# Fitting a nanobody to a helical face of a ferritin/DPS domain protein

This site poses a mixed chemical problem: its helices and loops set charged and amide side chains among nonpolar ones, so a binder must cover greasy patches without stranding polar groups. The target is a ferritin/DPS domain-containing protein from Planctomycetia. All structures and binding effects here are computed predictions, with no experimental measurement behind them.

Target sequence: MSNPRTVYEILQLLEKYHGQRRATYSRLAGDATDAMAQILLEHLVVLEDHSLKVVQGEMQQLDPKHATYLTSGPVLSQEVTHAGDCHCAGDPTFQESLACALESDHLLDQLLHRLEGCSAAPSVLGLAKRLRDLEETKGRQIANFTRMD

Starting nanobody: QVKLEESGGGSVQTGGSLRLTCAASGRTDSIYLMGWFRQAPGKEREFVSGINPEFGTTGYADSVKGRFTISRDNAKNTVDLQMNSLKPEDTAIYYCAALASELREGEFEGLNYWGQGTQVTVSS

In silico complex, binder last:
Amino acid sequence: MSNPRTVYEILQLLEKYHGQRRATYSRLAGDATDAMAQILLEHLVVLEDHSLKVVQGEMQQLDPKHATYLTSGPVLSQEVTHAGDCHCAGDPTFQESLACALESDHLLDQLLHRLEGCSAAPSVLGLAKRLRDLEETKGRQIANFTRMD
Amino acid sequence: QVKLEESGGGSVQTGGSLRLTCAASGRTDSIYLMGWFRQAPGKEREFVSGINPEFGTTGYADSVKGRFTISRDNAKNTVDLQMNSLKPEDTAIYYCAALASELREGEFEGLNYWGQGTQVTVSS
Repeated sequence: MSNPRTVYEILQLLEKYHGQRRATYSRLAGDATDAMAQILLEHLVVLEDHSLKVVQGEMQQLDPKHATYLTSGPVLSQEVTHAGDCHCAGDPTFQESLACALESDHLLDQLLHRLEGCSAAPSVLGLAKRLRDLEETKGRQIANFTRMD
Repeated sequence: QVKLEESGGGSVQTGGSLRLTCAASGRTDSIYLMGWFRQAPGKEREFVSGINPEFGTTGYADSVKGRFTISRDNAKNTVDLQMNSLKPEDTAIYYCAALASELREGEFEGLNYWGQGTQVTVSS
């Protein structure tokens, strides 16, 4: 089975996603020739690192009672399960870096919306809300950064 | 790839104790939950207790909190369920479970392993 069916598996996917994005942005920042791209990529590393740590905390605290099956597992496309894979240009401009990050995050948003539909358990709904709030905050931080000056 | 062997079931009077043991063998490195489910006649299988082998976090159904204790011996890949203060309502077939997941190249290979079940009967 290729789709996650449990809350723990959803958290594993999120952990892999944020870890892969952090690694990608760190590598691109180190090689960047566009100064504004480098600055954005360094900021993205910080944001992905924060998200990764939040997800890992959720995994550690997850009650095994709630780690089990969702009422219905989210159906995920191959694009969502591979959203963490690098698809950014090798030496991206500022705009290419921004587009890469937003496109990747948009795919992840689909997963988070479906999680809310998979269980009526209050603890799962609370987790889903915390994860969505994390991604919304990240999105606002990216938007604020790109509006500076 | 994971085999589960259960032991420890039986009959006791109300207020008694039993200890269930489940031994896992095979490829256990992708297991994220080991634990126990139970099924009483005419009811659906329900979660009893579980442990995350990586983090050691335990969880219990509300109906057994304070009476049941789960523990794991990582060296032996065993999970024990100590059941105290047993009630007639605890009568069921108890199944050991191992839930495993492996994420490779963006695809989950989730596998659920179940023991054969052991009967626990609590008489008045």

Numbering is sequential along each chain, rather than by an antibody scheme. Each variant is made from the running best and compared with it.

## N52L and G110S

Binder N52 in CDR2 only grazes target Y8 and P64, as G110 in CDR3 does target M1, R5 and E9. What do leucine and serine do in their places?

Result: Predicted binding is much stronger, and both replacements enter the running best. L52 rests against target Y8 and P64, while S110 hydrogen-bonds to target R5 and E9. Nonpolar burial and polar pairing may both contribute.

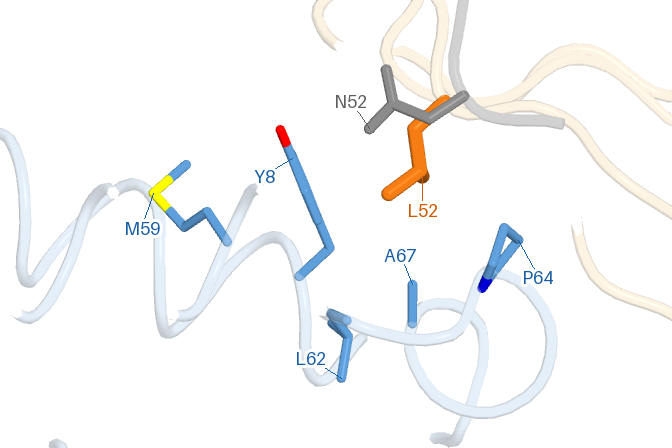
N52L near target Y8 and P64, with the old side chain gray, the new one orange and target residues blue. Only one of the repeated predictions is pictured each time, with dashes for its possible hydrogen bonds; some don't hold up in repeat predictions, and the text doesn't count them.

## L52N and E54A

In CDR2, L52 lies against target Y8 and P64, and E54 skims Y8. What if they become asparagine and alanine?

Result: This is a far poorer predicted binder. N52 hardly reaches the target, A54 makes no lasting contact, and binder Y32 loses its hydrogen bonds to target T6 and E9. Losing the leucine's packing is a likely cause.

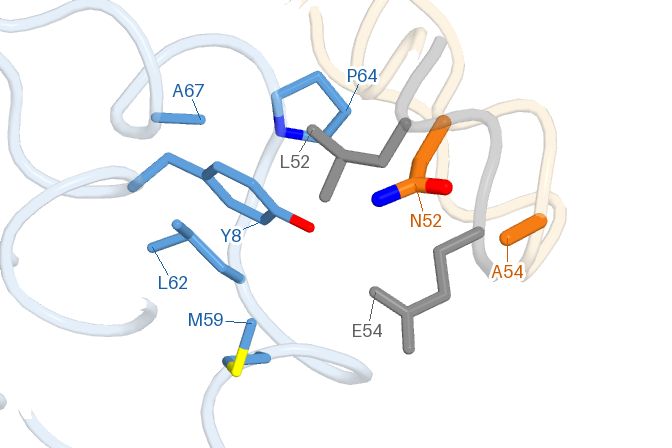
L52N and E54A beside target Y8, M59 and P64.

## E54R and L99Y

Binder E54 brushes target Y8, and L99 in CDR3 leans on target T68. How do a charge reversal and an aromatic ring fare?

Result: The pair is predicted to be advantageous and is carried forward. R54 forms a salt bridge with target E15, and Y99 spans target T6 and T68. Complementary charge, longer reach or both could explain the gain.

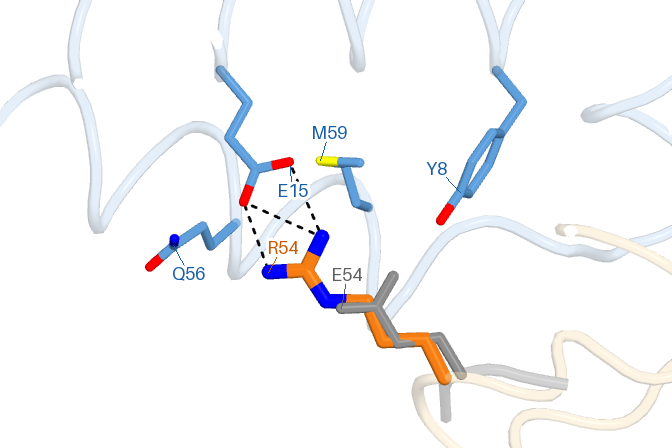
E54R with target Y8, E15, Q56 and M59.

## F55Y and S110K

F55 in CDR2 covers target M59 and Q60, while binder S110 hydrogen-bonds to target E9. What follows from tyrosine and lysine here?

Result: Predicted binding is weaker. Y55 keeps the same neighbours, and K110 touches target E9 without a hydrogen bond or salt bridge. The lost bond may matter, as may the ring's added hydroxyl.

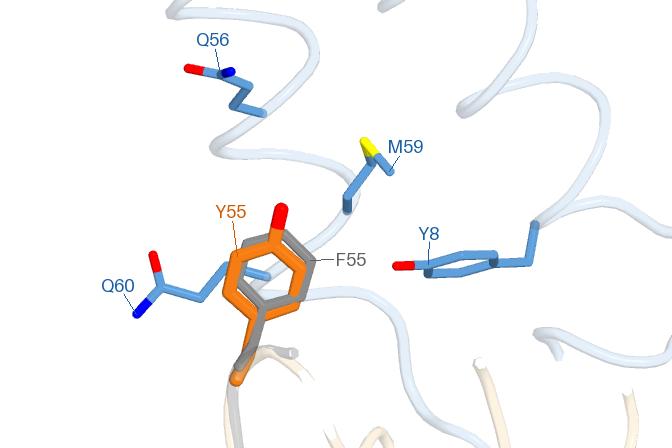
F55Y next to target M59 and Q60.

## T57I and G106S

T57 in CDR2 hydrogen-bonds to the backbone of target Q60, and the backbone of G106 in CDR3 bonds to target H82. How do isoleucine and serine compare?

Result: The variant is a poorer predicted binder. I57 contacts target Q60 and P64, and S106 grazes target T81 and H82. Both hydrogen bonds disappear, and the added packing apparently fails to compensate.

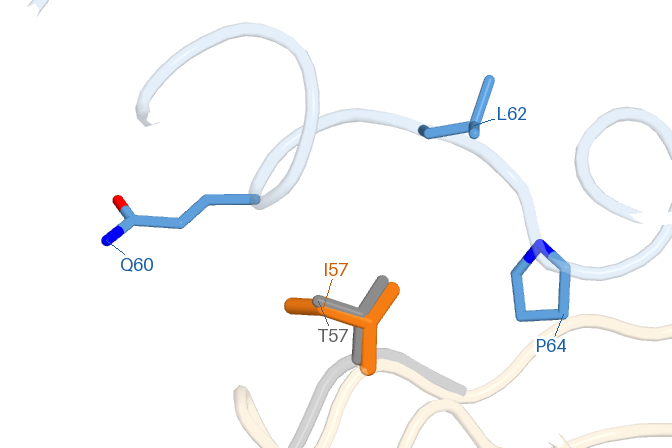
T57I alongside target Q60, L62 and P64.

## G50R and G59L

In CDR2, G50 lightly touches target P64, and G59 skims target D63 and P64. What happens when both gain large side chains?

Result: The change is predicted to be very damaging. R50 hydrogen-bonds to the target backbone at Q60 and L62, but the nanobody shifts and its Y32 loses its bonds to target T6 and E9. The extra bulk probably does not fit the earlier arrangement.

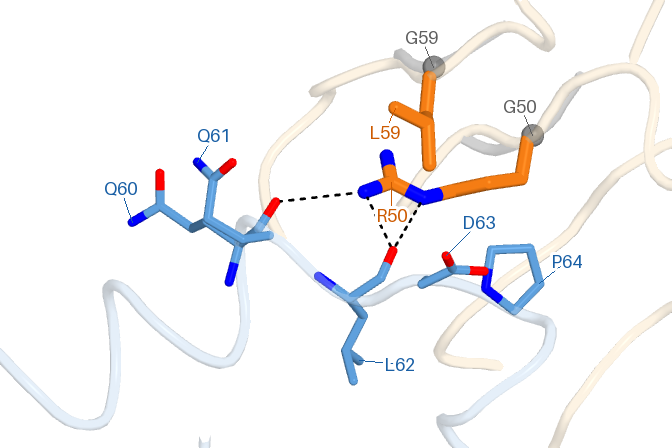
G50R and G59L near target Q60 to P64, with the old binder laid onto the new pose.

## L52W and F55T

Binder L52 meets target Y8 and P64, and binder F55 meets target M59 and Q60. What if the first grows and the second shrinks?

Result: Predicted binding is far weaker. W52 additionally reaches target L62 and A67, but T55 has no stable contact, and the binder's R54 salt bridge and T57 hydrogen bond vanish. Losses along CDR2 seem to outweigh the local gain.

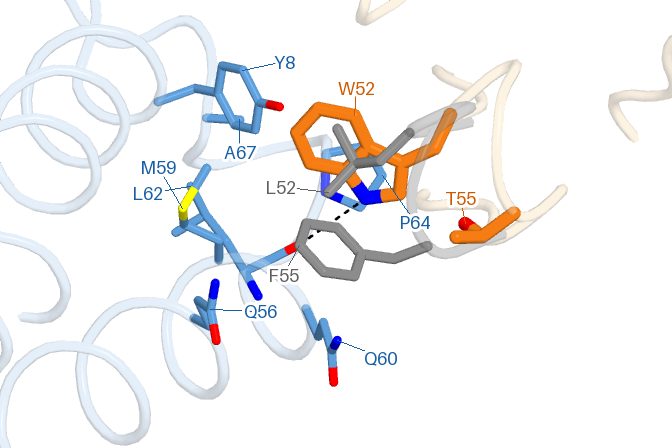
L52W and F55T among target Y8, M59, Q60, L62 and P64.

## G59L and G106H

Binder G59 grazes target D63 and P64, while binder G106 bonds through its backbone to target H82. What do leucine and histidine bring?

Result: They make a much poorer predicted binder, with no reliable placement on the target. Glycine's small size or backbone freedom may matter at either position.

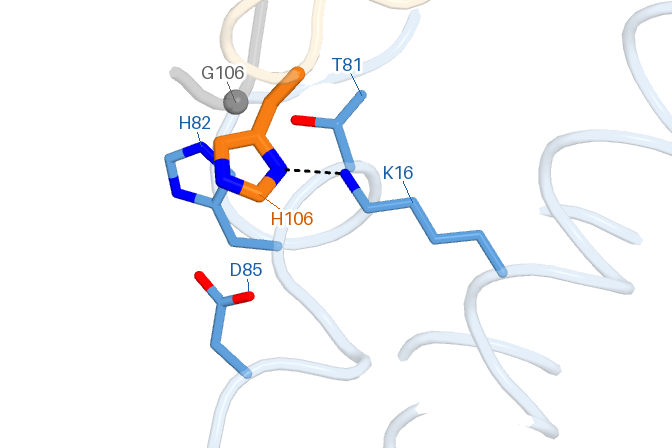
G106H with target K16, T81, H82 and D85.

## L52I and R54M

Binder L52 sits against target Y8 and P64, and binder R54 pairs with target E15. How do an isomer and an uncharged chain perform?

Result: Predicted binding weakens. I52 keeps the same partners, whereas M54 merely brushes target Y8. The missing salt bridge is the likelier cause.

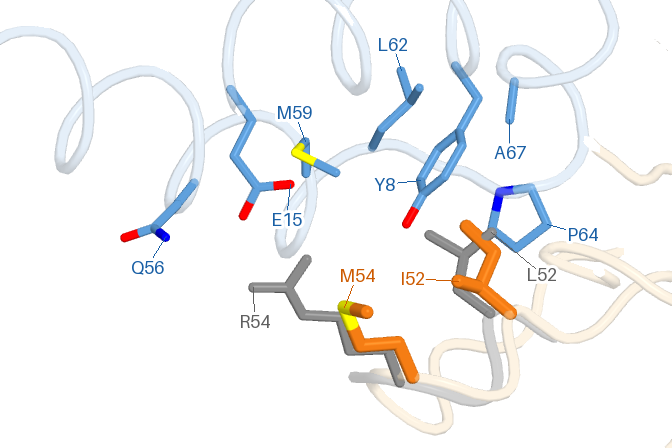
L52I and R54M near target Y8, E15 and P64.

## Y32R and Y99H

Y32 in CDR1 hydrogen-bonds to target T6 and E9 and lies against Y8 and E9. Binder Y99 contacts target T6 and T68. What if arginine and histidine replace these tyrosines?

Result: The pair is predicted to be strongly damaging. R32 retains only target Y8, while H99 keeps target T68 and bonds to E9. That new bond probably cannot make up for the lost tyrosine contacts.

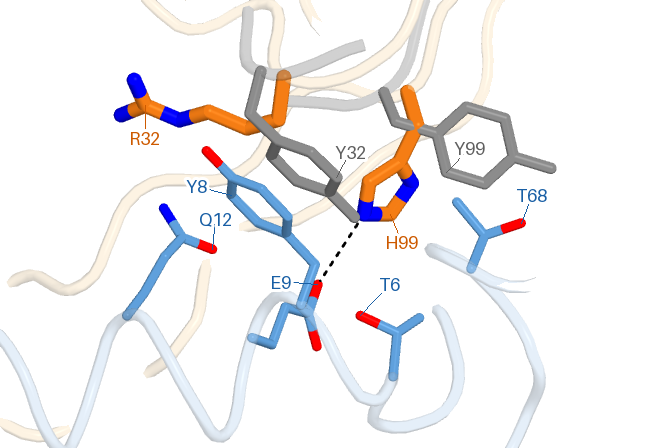
Y32R and Y99H with target T6, Y8, E9 and T68.

## F55V and L103Y

Binder F55 covers target M59 and Q60, and L103 in CDR3 rests on target K16. What comes of removing one ring and adding another?

Result: Predicted binding is much weaker. Y103 still meets target K16, but V55 misses target M59, and binder L52 leaves target Y8. Valine may be too short to fill this patch.

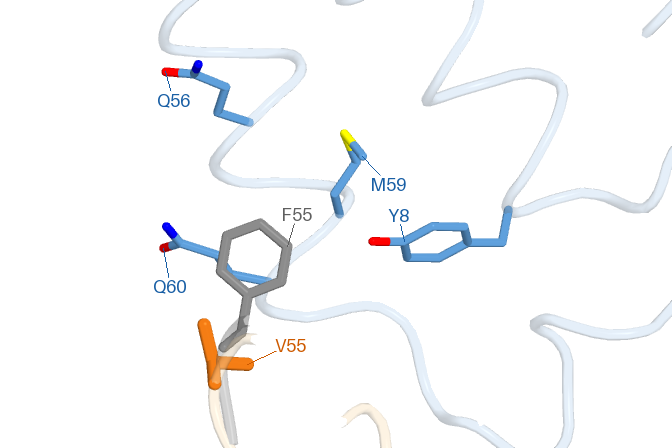
F55V beside target Y8, M59 and Q60.

## F55H and G59D

Binder F55 lies on target M59 and Q60, with binder G59 just reaching target D63 and P64. How does a more polar CDR2 fare?

Result: It gives a far poorer predicted binder. The pose is too uncertain for contacts to explain this, though aspartate near target D63 could be repelled.

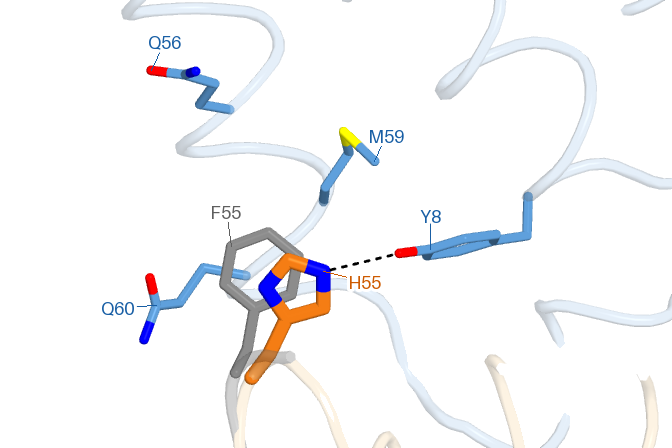
F55H with target Q56, M59 and Q60.

## Y32H and S101N

Binder Y32 engages target T6, Y8 and E9, while S101 in CDR3 touches target E9 and hydrogen-bonds to Q12. What do histidine and asparagine change?

Result: Predicted binding becomes far weaker. N101 preserves the bond to target Q12, and H32 keeps only target Y8. Both lose target E9, plausibly a costly loss.

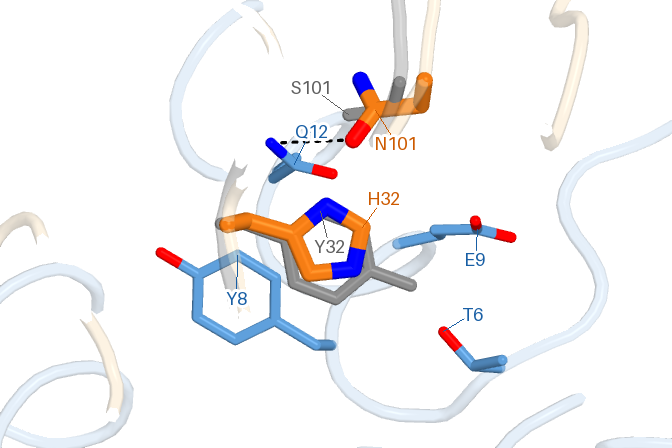
Y32H and S101N facing target T6, Y8, E9 and Q12.

## Y32K and F55Y

Binder Y32 bonds to target T6 and E9, and binder F55 covers target M59 and Q60. What happens with lysine and tyrosine?

Result: This combination is predicted to be highly damaging. Y55 keeps its partners, but K32 touches only target Y8, which binder L52 no longer contacts. The earlier F55Y variant suffers less, which suggests a large role for Y32K without isolating it.

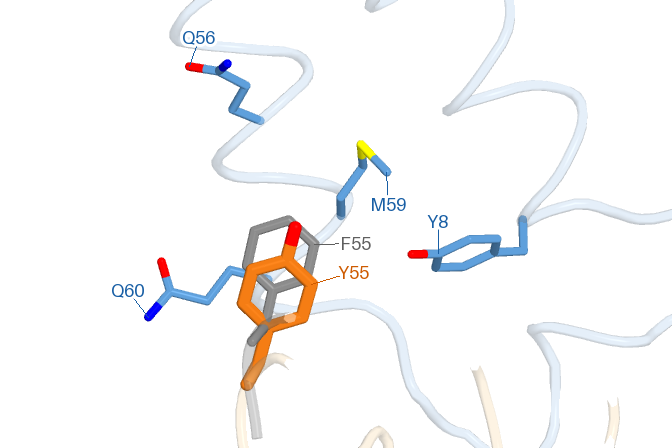
F55Y near target Y8, M59 and Q60.

## F55P and E107W

Binder F55 rests on target M59 and Q60, while E107 in CDR3 skims target Q78. How do proline and tryptophan behave?

Result: The variant is a much poorer predicted binder and cannot be placed with confidence. Proline removes the aromatic surface and may distort CDR2, though tryptophan could also interfere.

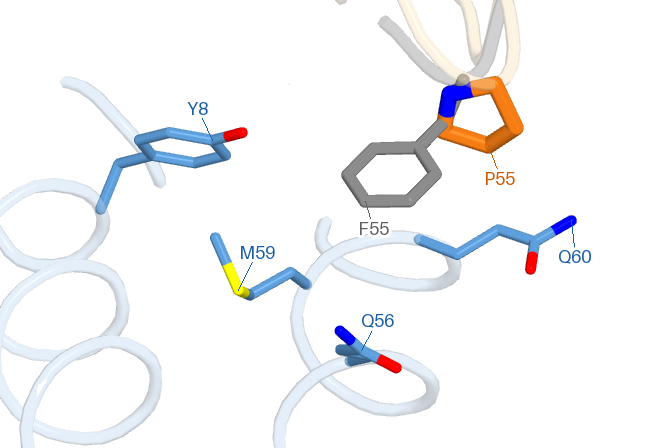
F55P by target M59 and Q60, with the variant laid onto the earlier design's pose.

## E105D and E107V

In CDR3, E105 grazes target H82 and E107 grazes target Q78. What if one acid is shortened and the other made nonpolar?

Result: The pair is predicted to be tolerated, with essentially no change, so the running best stays. D105 still only brushes target H82, and V107 has no steady partner. Both positions appear peripheral.

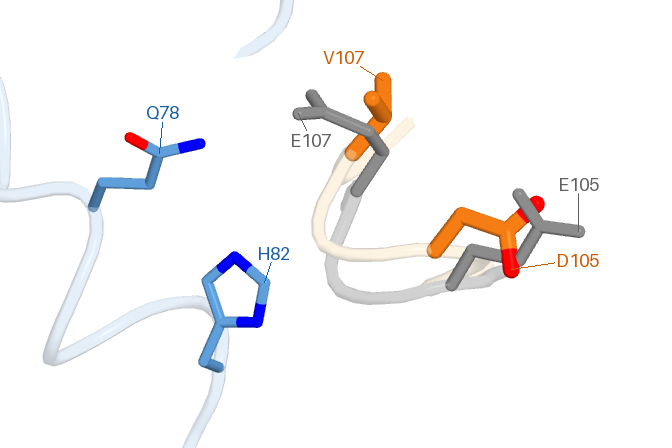
E105D and E107V with target Q78 and H82.

## F55R and E107G

Binder F55 contacts target M59 and Q60, and binder E107 scarcely reaches target Q78. What do arginine and glycine do?

Result: Predicted binding is far weaker, with no dependable pose to inspect. A charge may suit the methionine patch poorly, or glycine may loosen CDR3.

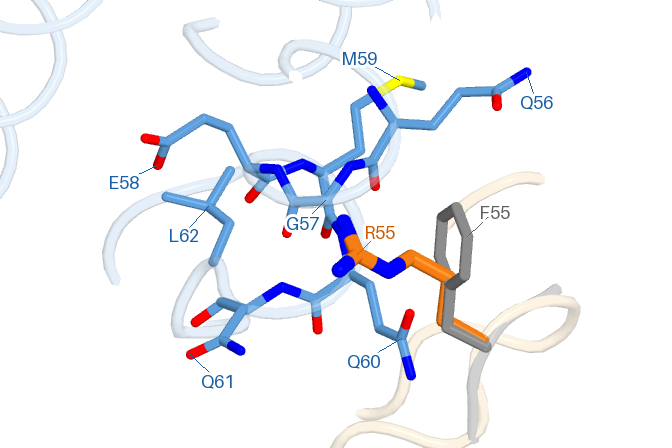
F55R near target M59 and Q60, with the variant laid onto the earlier design's pose.

## What does this target want from a binder?

The overall best carries N52L, E54R, L99Y and G110S. It is a much better predicted binder than the start, with a confidently modelled interface.

Final nanobody: QVKLEESGGGSVQTGGSLRLTCAASGRTDSIYLMGWFRQAPGKEREFVSGILPRFGTTGYADSVKGRFTISRDNAKNTVDLQMNSLKPEDTAIYYCAAYASELREGEFESLNYWGQGTQVTVSS

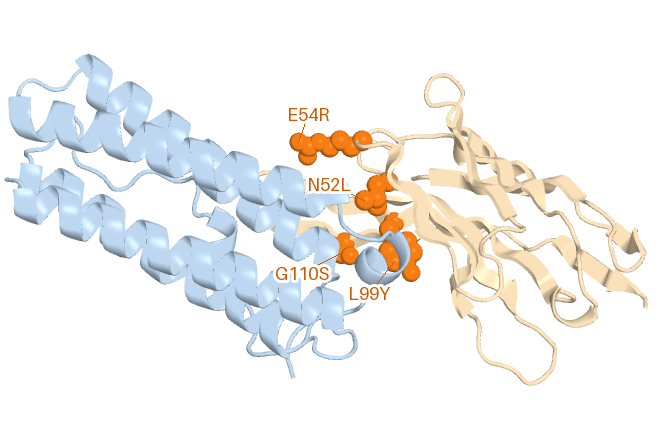
The final complex, with the target pale blue, the binder pale orange and side chains that differ from the start as orange spheres.

Because the replacements come in pairs, individual preferences are inferences. Around target T6, Y8 and E9, the predictions favor side chains with hydroxyls: tyrosine at binder positions 32 and 99, and serine at 101 and 110. In CDR2 they favor a medium-sized nonpolar residue at 52 against target Y8 and P64, arginine at 54 opposite target E15, phenylalanine at 55 over target M59 and Q60, and threonine at 57 to bond with the target backbone.

The predictions also favor keeping binder glycines 50, 59 and 106, while 105 and 107 allow some variation. They argue against replacing binder Y32, putting small or polar residues at 55, and adding bulk that gains contacts at the expense of existing hydrogen bonds.